Designing an antibody Fv against bacterial 50S ribosomal protein L29

The target, ribosomal protein L29, whose residues carry no prefix: MTERKIIYEENPEDVETLEDLAAKFEAKIEILLQQIQRAPTVKLKDEAIQQISRLRKKLRERLKQFGN

The starting Fv, numbered sequentially along its heavy (H:) and light (L:) chains: VH: EVQLVESGGGLVQPKGSLKLSCAASGFTFSSFSMNWVRQAPGKGLEWVARIESKSRNYATYYADSVKDRFTISRDDSQSMLYLQMNNLKTEDTAMYYCVREKEKKGPYEYGFVFEYWGQGTLVTVSA VL: DIQMTQSTSSLSASLGDRVTISCRASQDIADELNWYQQKPDGTVKVLIYYTDQLQSGVPSRFSGSGSGTDYSLTISNLEQEDIATYFCQQSFSLFITFGGGTKLEIK

A model of the two together, with the target as the first chain:
């Protein structure tokens, strides 16, 4: 994973671009998709799928806070 | 137009076996995960089994109530979904629906939306 | 397993009314909640998915809301064709479960 540089705007210490936010969530989801593929049991696969749903909800909430 | 037509229901005695079929048309069958959902007379909906698409290696999942007794399978070349039901019990009496999931837009979308439903085939398990 | 509870099993309302049907999950399901309509003839269709997303072809008088464990389906301006049983379903887990259903009648 290559770390993305925070883009400077009016409040650079607190600000993420929508692009930066999406990239962070996509990276976490990709890890979970690999866990699903490697899961030794259906229960572990199910747990990783549930975590993807939790991340989707967090992303939606963060996008609302961007006010767009 | 998407069509799902179930067949193979009927009257069977406890501990008997029955195989249900679902003929699909109007879409690329191999691209979709498929399900069986049942409804006992006067009761609610109960998910029974799921088989994933070809791209997901046809993985199968079962409700605890039917695990080790029922087998879901598919034949993509004939656009057919099947449910082999063994060791049937009176509580398996229900209308059985063939169900297609909504198309997923990406690999991280795991929501299971039951978009198209057949009209059902009735299974009655009675002594 | 995640239990889905529709505490109201039967509901009567008048044409033109606004009706709200409730669904509770036994745990947080992260908005992975769908609504289905079953007509008296047994035909089933999806109305709402992912809590508040309206399925194509479904009238806009249907809407969904909720979060966490508590979810609702609202039908505004009730019409005769809305006589049906309504089921919620969680899609948070591979082990899918439905609510018990709410039968809606027009008086």
């Amino acid at each position: 994973m290559t770390e993305r540089k925070i883009i400077y705007e009016e409040n650079p210490e607190d600000v993420e671009t929508l692009e930066d936010l999406a990239a962070k969530f996509e990276a976490k989801i990709e890890i979970l998709l690999q866990q699903i593929q490697r899961a030794p049991t259906v229960k572990l696969k199910d747990e990783a799928i549930q975590q993807i749903s939790r991340l989707r909800k967090k992303l939606r909430e963060r996008l609302k806070q961007f006010g767009n | 137009e998407v069509q799902l037509v179930e067949s193979g229901g009927g009257l069977v005695q406890p501990k008997g076996s029955l195989k249900l079929s679902c003929a699909a048309s109007g879409f690329t069958f191999s691209s979709f995960s498929m399900n069986w959902v049942r409804q006992a007379p006067g009761k609610g909906l109960e998910w029974v089994a799921r088989i994933e698409s070809k791209s997901r290696n046809y993985a199968t999942y079962y409700a605890d109530s039917v695990k080790d007794r029922f087998t879901i399978s598919r034949d993509d070349s004939q656009s057919m979904l099947y449910l082999q039901m063994n060791n049937l019990k009176t509580e398996d009496t229900a209308m059985y629906y063939c169900v297609r999931e909504k198309e997923k837009k990406g690999p991280y979308e795991y929501g299971f939306v039951f978009e198209y439903w057949g009209q059902g085939t009735l299974v009655t398990v009675s002594a | 397993d995640i239990q889905m509870t529709q505490s109201t099993s039967s509901l009567s309302a008048s044409l033109g009314d606004r009706v709200t049907i409730s669904c509770r999950a036994s745990q947080d399901i992260a908005d992975e909640l769908n609504w289905y309509q079953q007509k008296p003839d047994g035909t089933v269709k999806v109305l709402i998915y992912y809590t508040d997303q309206l399925q194509s072809g479904v009238p806009s008088r249907f809407s969904g809301s909720g979060s966490g464990t508590d979810y609702s389906l609202t039908i505004s301006n009730l019409e005769q064709e809305d006589i049906a049983t309504y089921f919620c379903q969680q899609s948070f887990s591979l082990f899918i479960t439905f609510g018990g259903g709410t039968k809606l009648e027009i008086k």

All structures and binding effects described here are computed predictions, and none is an experimental measurement.

Trial 1. What does H:Y110F/L:Y50M do, given that H:Y110 in CDR-H3 has no steady target contact and L:Y50 in CDR-L2 lies against R60? Result: The pair is predicted to be beneficial and becomes the baseline. H:F110 packs against L33, I36, I49 and I52, while L:M50 only grazes R60. Losing the hydroxyl plausibly lets the ring settle on this hydrophobic patch, though neither mutation is tested alone.

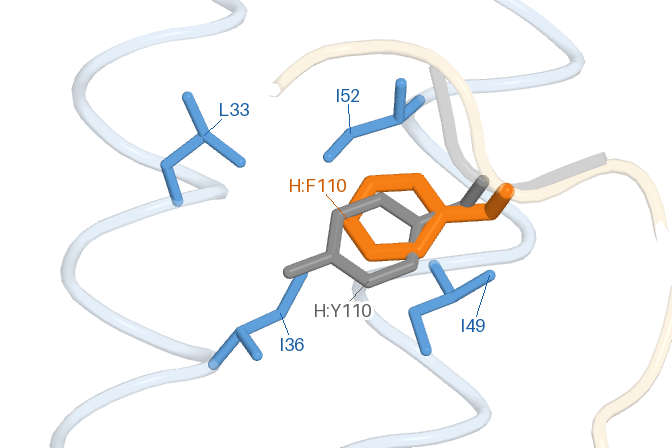
H:Y110F beside L33, I36, I49 and I52, with the old side chain gray, the new one orange and target residues blue. These views use one predicted model apiece and draw its polar contacts as dashes; the text follows the consensus of the predictions, so the two can differ.

Trial 2. H:Y108 in CDR-H3 touches I29 and L33 and makes a backbone hydrogen bond to R56, while L:D31 in CDR-L1 forms salt bridges with K57 and R60. How does H:Y108H/L:D31F fare? Result: It ranks far worse, and no reliable binding pose emerges. Phenylalanine cannot pair with two positive charges, and histidine offers less hydrophobic surface than tyrosine, so either could be responsible.

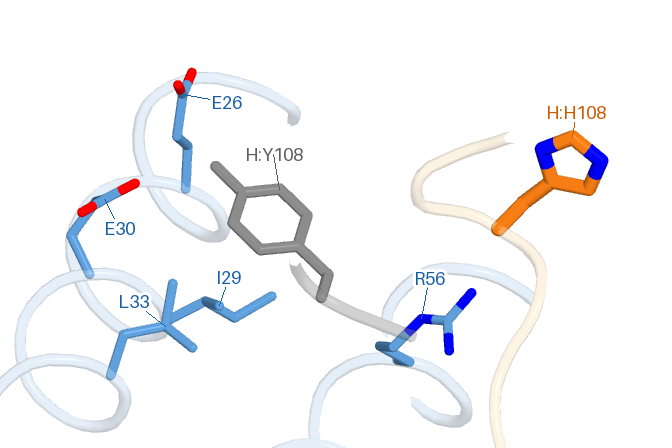
H:Y108H laid onto the baseline's pose, near E26, I29, L33 and R56.

Trial 3. What about L:D31F/L:F92Y, which replaces that same aspartate and adds a hydroxyl to the CDR-L3 ring lying on Q50, S53 and R54? Result: The predicted effect is strongly deleterious, and the model cannot place the antibody with confidence. L:D31F is common to this trial and the previous one, which casts suspicion on the loss of its charge.

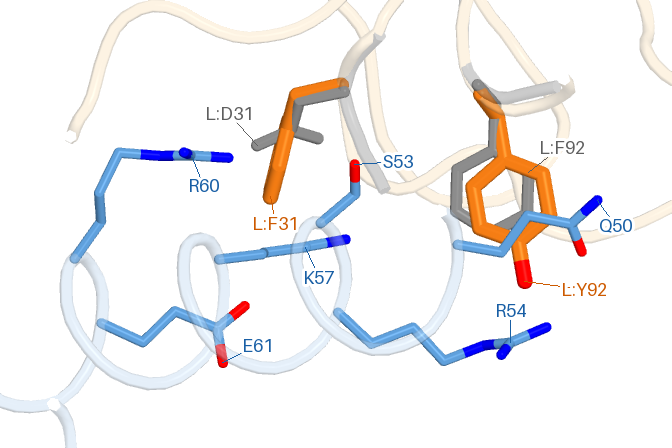
L:D31F/L:F92Y laid onto the baseline's pose, near Q50, S53, R54, K57 and R60.

Trial 4. H:E52 in CDR-H2 makes no lasting target contact, whereas L:L94 in CDR-L3 rests on K45, D46 and I49, with a backbone hydrogen bond to D46. What follows from H:E52S/L:L94F? Result: The variant ranks far worse and has no dependable pose. A rigid ring may fit poorly in the leucine's place, or H:E52 may matter to the antibody's own structure.

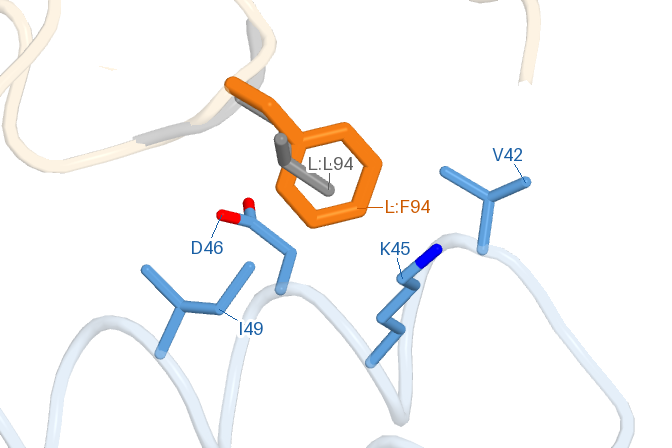
L:L94F laid onto the baseline's pose, near V42, K45, D46 and I49.

Trial 5. What happens with L:F92Y alone, at the ring that contacts Q50, S53 and R54? Result: This mutation ranks better and joins the baseline. L:Y92 keeps all three contacts and adds a hydrogen bond to R54 and a backbone one to S53. Framework residue H:Y61 also shifts its packing from V42 to K45. Tyrosine probably suits this polar stretch of helix because it can both pack and hydrogen-bond. The outcome also points to L:D31F as the damaging change in trial 3.

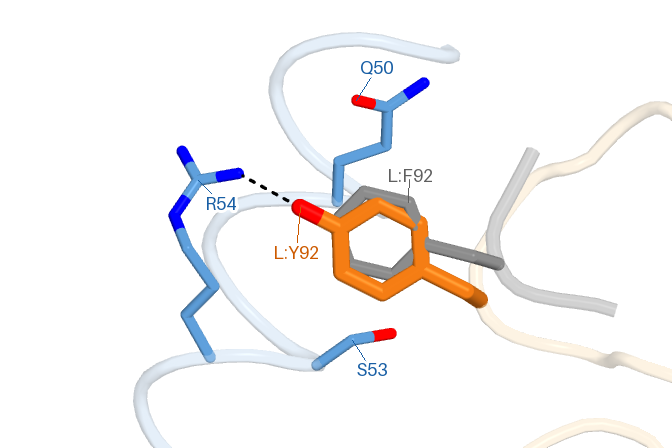
L:F92Y with Q50, S53 and R54.

Trial 6. In the present baseline, H:Y108 hydrogen-bonds to E26 and packs against E26 and L59. What does H:Y108R/L:Y92Q do to that site and to the tyrosine spanning Q50, S53 and R54? Result: The combination is predicted to be deleterious. H:R108 keeps the packing and forms a salt bridge with E26, but L:Q92, while still reaching Q50 and S53, loses R54. H:P107 also loses contact with L33 and R56. The new charge pair apparently does not make up for these losses.

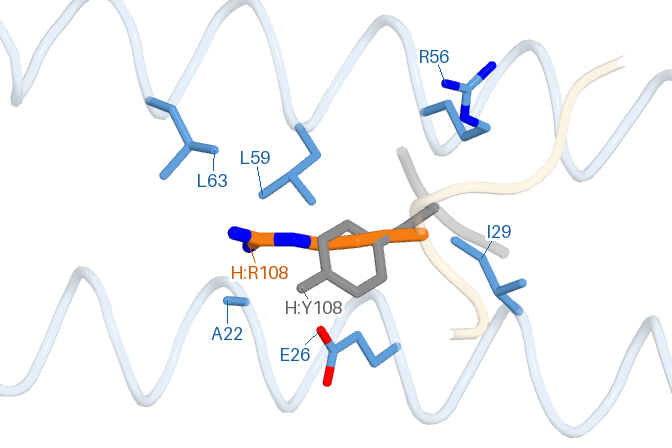
H:Y108R with nearby residues including E26, R56 and L59.

Trial 7. H:F112 in CDR-H3 and L:L94 both touch I49, and the leucine also meets K45 and D46. What if they trade side chains, as H:F112L/L:L94F? Result: The swap ranks worse. H:L112 has no steady target contact, and L:F94 holds D46 and I49 but gives up K45. The shorter side chain probably cannot reach I49, and the ring seems no better a fit than the leucine it replaces.

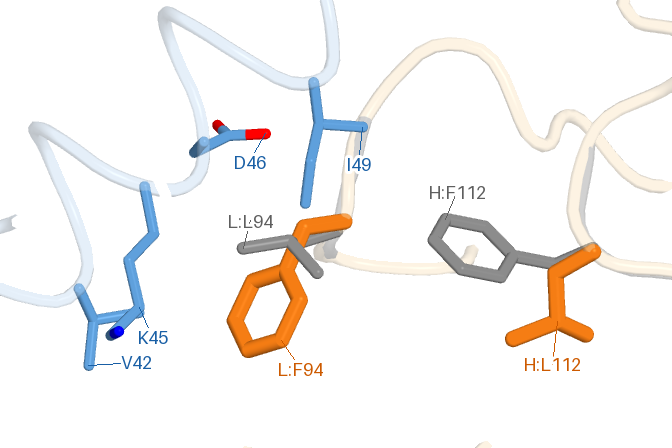
H:F112L/L:L94F with V42, K45, D46 and I49.

Trial 8. H:R56 in CDR-H2 only brushes L33 and I36, while L:F95 in CDR-L3 packs against V42 and D46. How does H:R56K/L:F95H compare with the baseline? Result: It is predicted to be deleterious. H:K56 makes a faint contact with Q37, L:H95 scarcely meets V42 and D46, and L:Y92 loses its backbone bond to S53. The smaller, more polar histidine likely covers V42 less well, although the lysine may contribute too.

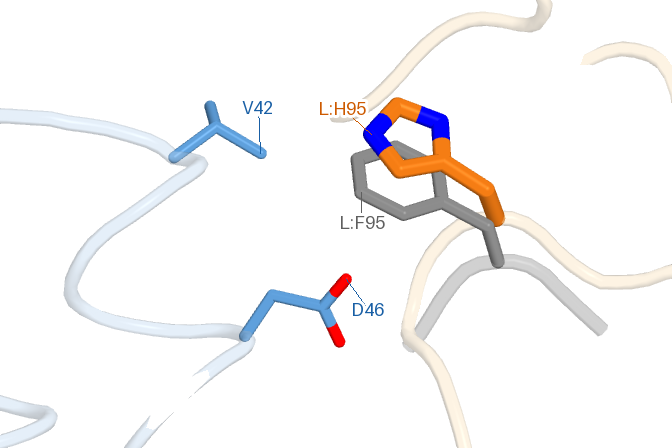
L:F95H with V42 and D46.

Trial 9. H:E109 in CDR-H3 has just a glancing contact with the target's R56. What is the effect of H:E109V? Result: The variant ranks worse. Valine finds no steady partner, and nearby H:P107 comes away from I29 and L33. Direct contacts explain little here. The glutamate may offer a useful negative charge near R56, or the branched valine may alter the loop's shape.

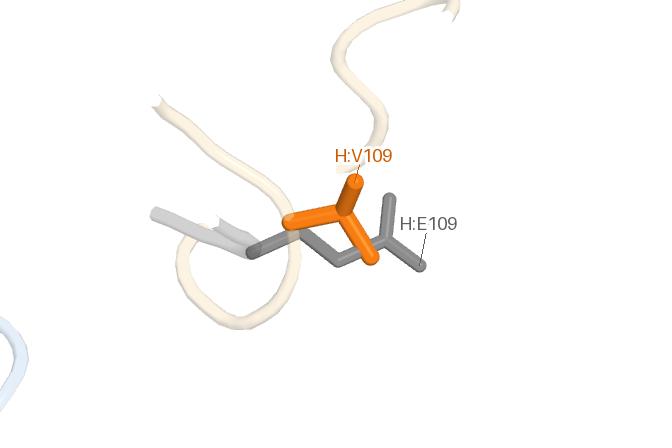
H:E109V, with no target residue close enough to be drawn.

Trial 10. What comes of H:R56V/H:G111D, where the arginine grazes L33 and I36 and the CDR-H3 glycine grazes the target's R56? Result: The predicted effect is neutral, so the baseline stays. Neither new residue contacts the target steadily. Elsewhere, L:M50 lets go of R60 while L:A30 gains a backbone hydrogen bond to it. Both mutated positions seem peripheral, though opposing effects could be cancelling.

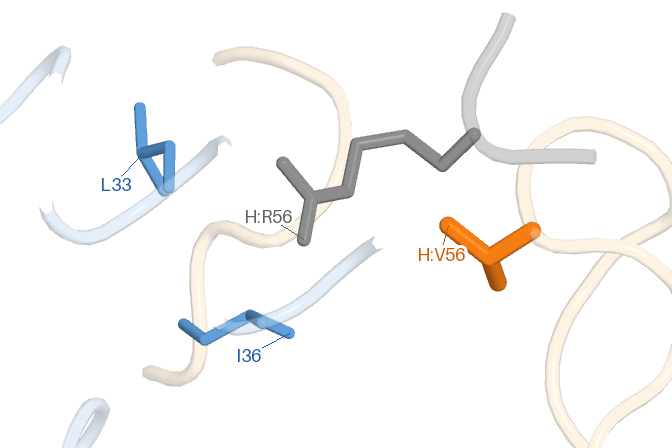
H:R56V with L33 and I36.

Trial 11. In CDR-H3, H:G106 has no stable contact, and H:P107 rests on I29 and L33 with a backbone hydrogen bond to R56. Where does H:G106R/H:P107W rank? Result: It ranks better and is carried forward as the baseline. H:R106 packs against E26, and H:W107 keeps the proline's contacts while adding a backbone hydrogen bond to E26. H:Y108 gains one to E26 as well. Unlike proline, tryptophan has a backbone NH to donate, and its broad ring suits a hydrophobic surface. The loop probably anchors better around E26, but the credit cannot be divided between the two mutations.

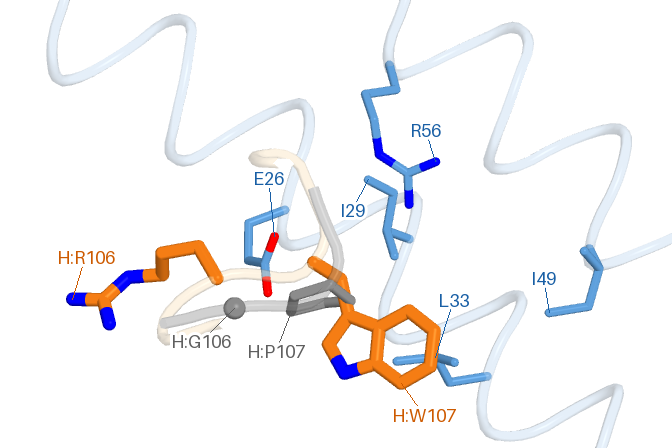
H:G106R/H:P107W with E26, I29, L33, I49 and R56.

Trial 12. L:A30 in CDR-L1 sits against K57, and L:L94 still lies on K45, D46 and I49. What happens when both are enlarged, as L:A30Q/L:L94F? Result: The change is predicted to be strongly deleterious, leaving no trustworthy pose. Crowding at either site is plausible. Every variant carrying L:L94F has ranked worse, but always alongside another mutation, so the case against it is circumstantial.

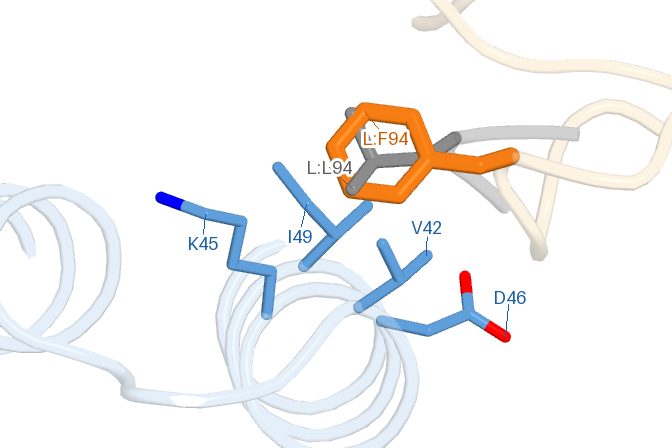
L:L94F with V42, K45, D46 and I49.

Trial 13. L:E32 in CDR-L1 packs against S53 and R56 and forms a salt bridge with the latter. What does the charge reversal L:E32K do? Result: It ranks far worse. L:K32 still meets S53 but loses R56. CDR-H3 also shifts, with H:R106 leaving E26 for the like-charged R56, and H:W107 moving from E26 and I29 to I36 and I49. This single mutation suggests that an acid paired with R56 helps keep the wider interface aligned.

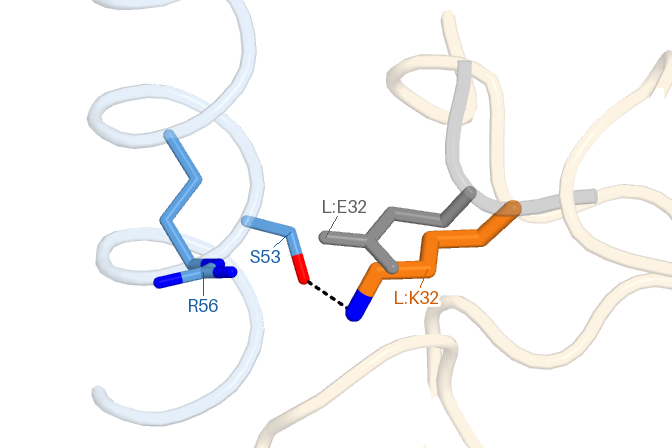
L:E32K with S53 and R56.

Trial 14. L:S93 in CDR-L3 hydrogen-bonds to D46. What happens when L:S93G removes its side chain? Result: The mutation is predicted to be neutral and is not kept. Glycine lies only loosely against D46, I49 and Q50, while L:E32 gains a hydrogen bond to S53. The serine's bond may be worth little, as is common where water can take its place, or the new bond may compensate.

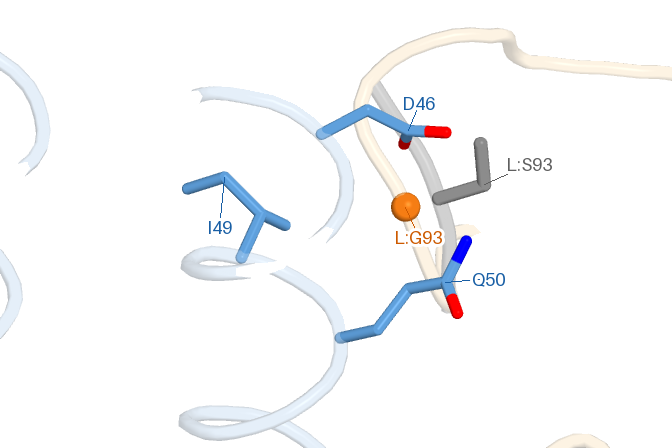
L:S93G with D46, I49 and Q50.

Trial 15. H:Y108 now touches A22, E26 and L59 and makes a backbone hydrogen bond to E26, while L:F95 covers V42 and D46. How does H:Y108A/L:F95Y fare? Result: It ranks about level with the baseline, which is retained. H:A108 loses the packing but keeps the backbone bond, and L:Y95 preserves both of the phenylalanine's contacts. Unless the two changes offset each other, the backbone seems to matter more than the ring at H:108, and L:95 tolerates a hydroxyl.

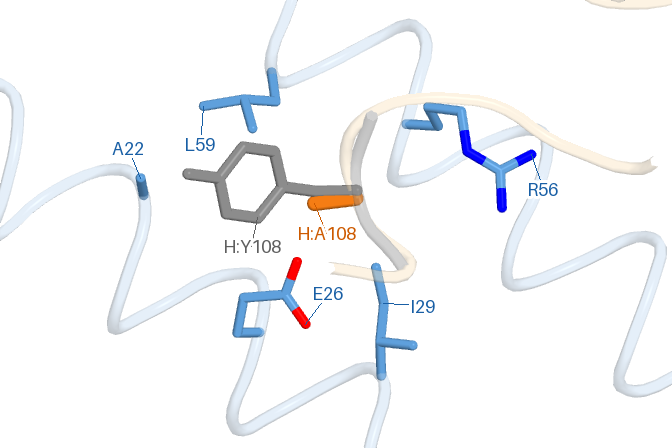
H:Y108A with A22, E26, I29, R56 and L59.

Trial 16. What does L:E32Y/L:F95L do, replacing the glutamate that pairs with R56 and the ring that lies on V42 and D46? Result: The predicted effect is strongly deleterious. L:Y32 touches only S53, and L:L95 keeps just a trace of contact with D46. H:W107 again slides from E26 and I29 toward I49, even though H:R106 gains a salt bridge with E26. The resemblance to trial 13 implicates the missing acid, and the lost V42 contact may add to the cost.

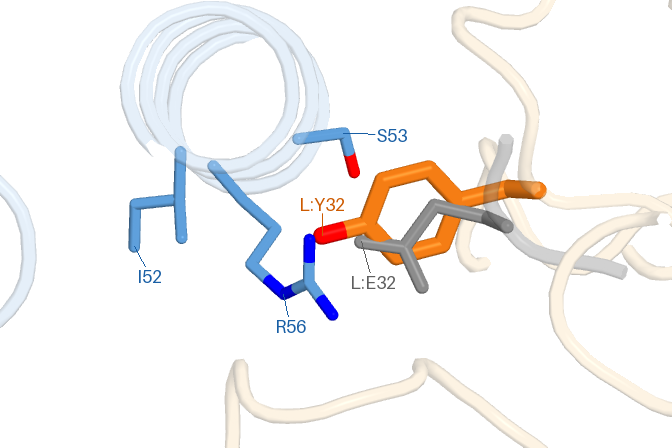
L:E32Y with I52, S53 and R56.

The best design overall comes from trial 11 and carries H:G106R/H:P107W/H:Y110F/L:Y50M/L:F92Y. It ranks far better than the start, and its interface is predicted with confidence.

Its sequence is: VH: EVQLVESGGGLVQPKGSLKLSCAASGFTFSSFSMNWVRQAPGKGLEWVARIESKSRNYATYYADSVKDRFTISRDDSQSMLYLQMNNLKTEDTAMYYCVREKEKKRWYEFGFVFEYWGQGTLVTVSA VL: DIQMTQSTSSLSASLGDRVTISCRASQDIADELNWYQQKPDGTVKVLIYMTDQLQSGVPSRFSGSGSGTDYSLTISNLEQEDIATYFCQQSYSLFITFGGGTKLEIK

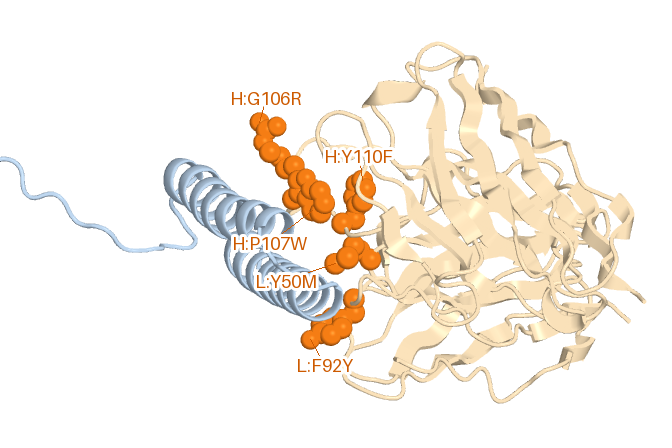
The final complex, with the target pale blue, the binder pale orange and the side chains that differ from the start shown as orange spheres.

What, then, does this target want from a binder? The predictions favor acidic side chains facing its basic helical patch, with L:E32 paired to R56, and L:D31 and L:D52 to R60. Beside them, they favor tyrosine at L:92, which both packs and hydrogen-bonds along Q50, S53 and R54.

The hydrophobic surfaces appear to suit H:W107 on I29 and L33, H:F112 on I49, leucine at L:94, and phenylalanine or tyrosine at L:95 over V42. CDR-H3 also holds E26 and R56 through backbone hydrogen bonds, with H:R106 resting on E26. H:F110 and L:M50 are favored as a pair, although in the final model H:F110 retains only a backbone bond to R56, while L:M50 packs against R56 and R60.

The predictions argue most clearly against removing the acids at L:31 and L:32, and against valine at H:109. On the weaker evidence of paired mutations, they also discourage enlarging L:94 or giving up the large rings at L:92, L:95 and H:112. The side chains at L:93, and probably H:56, H:108 and H:111, leave more room for variation.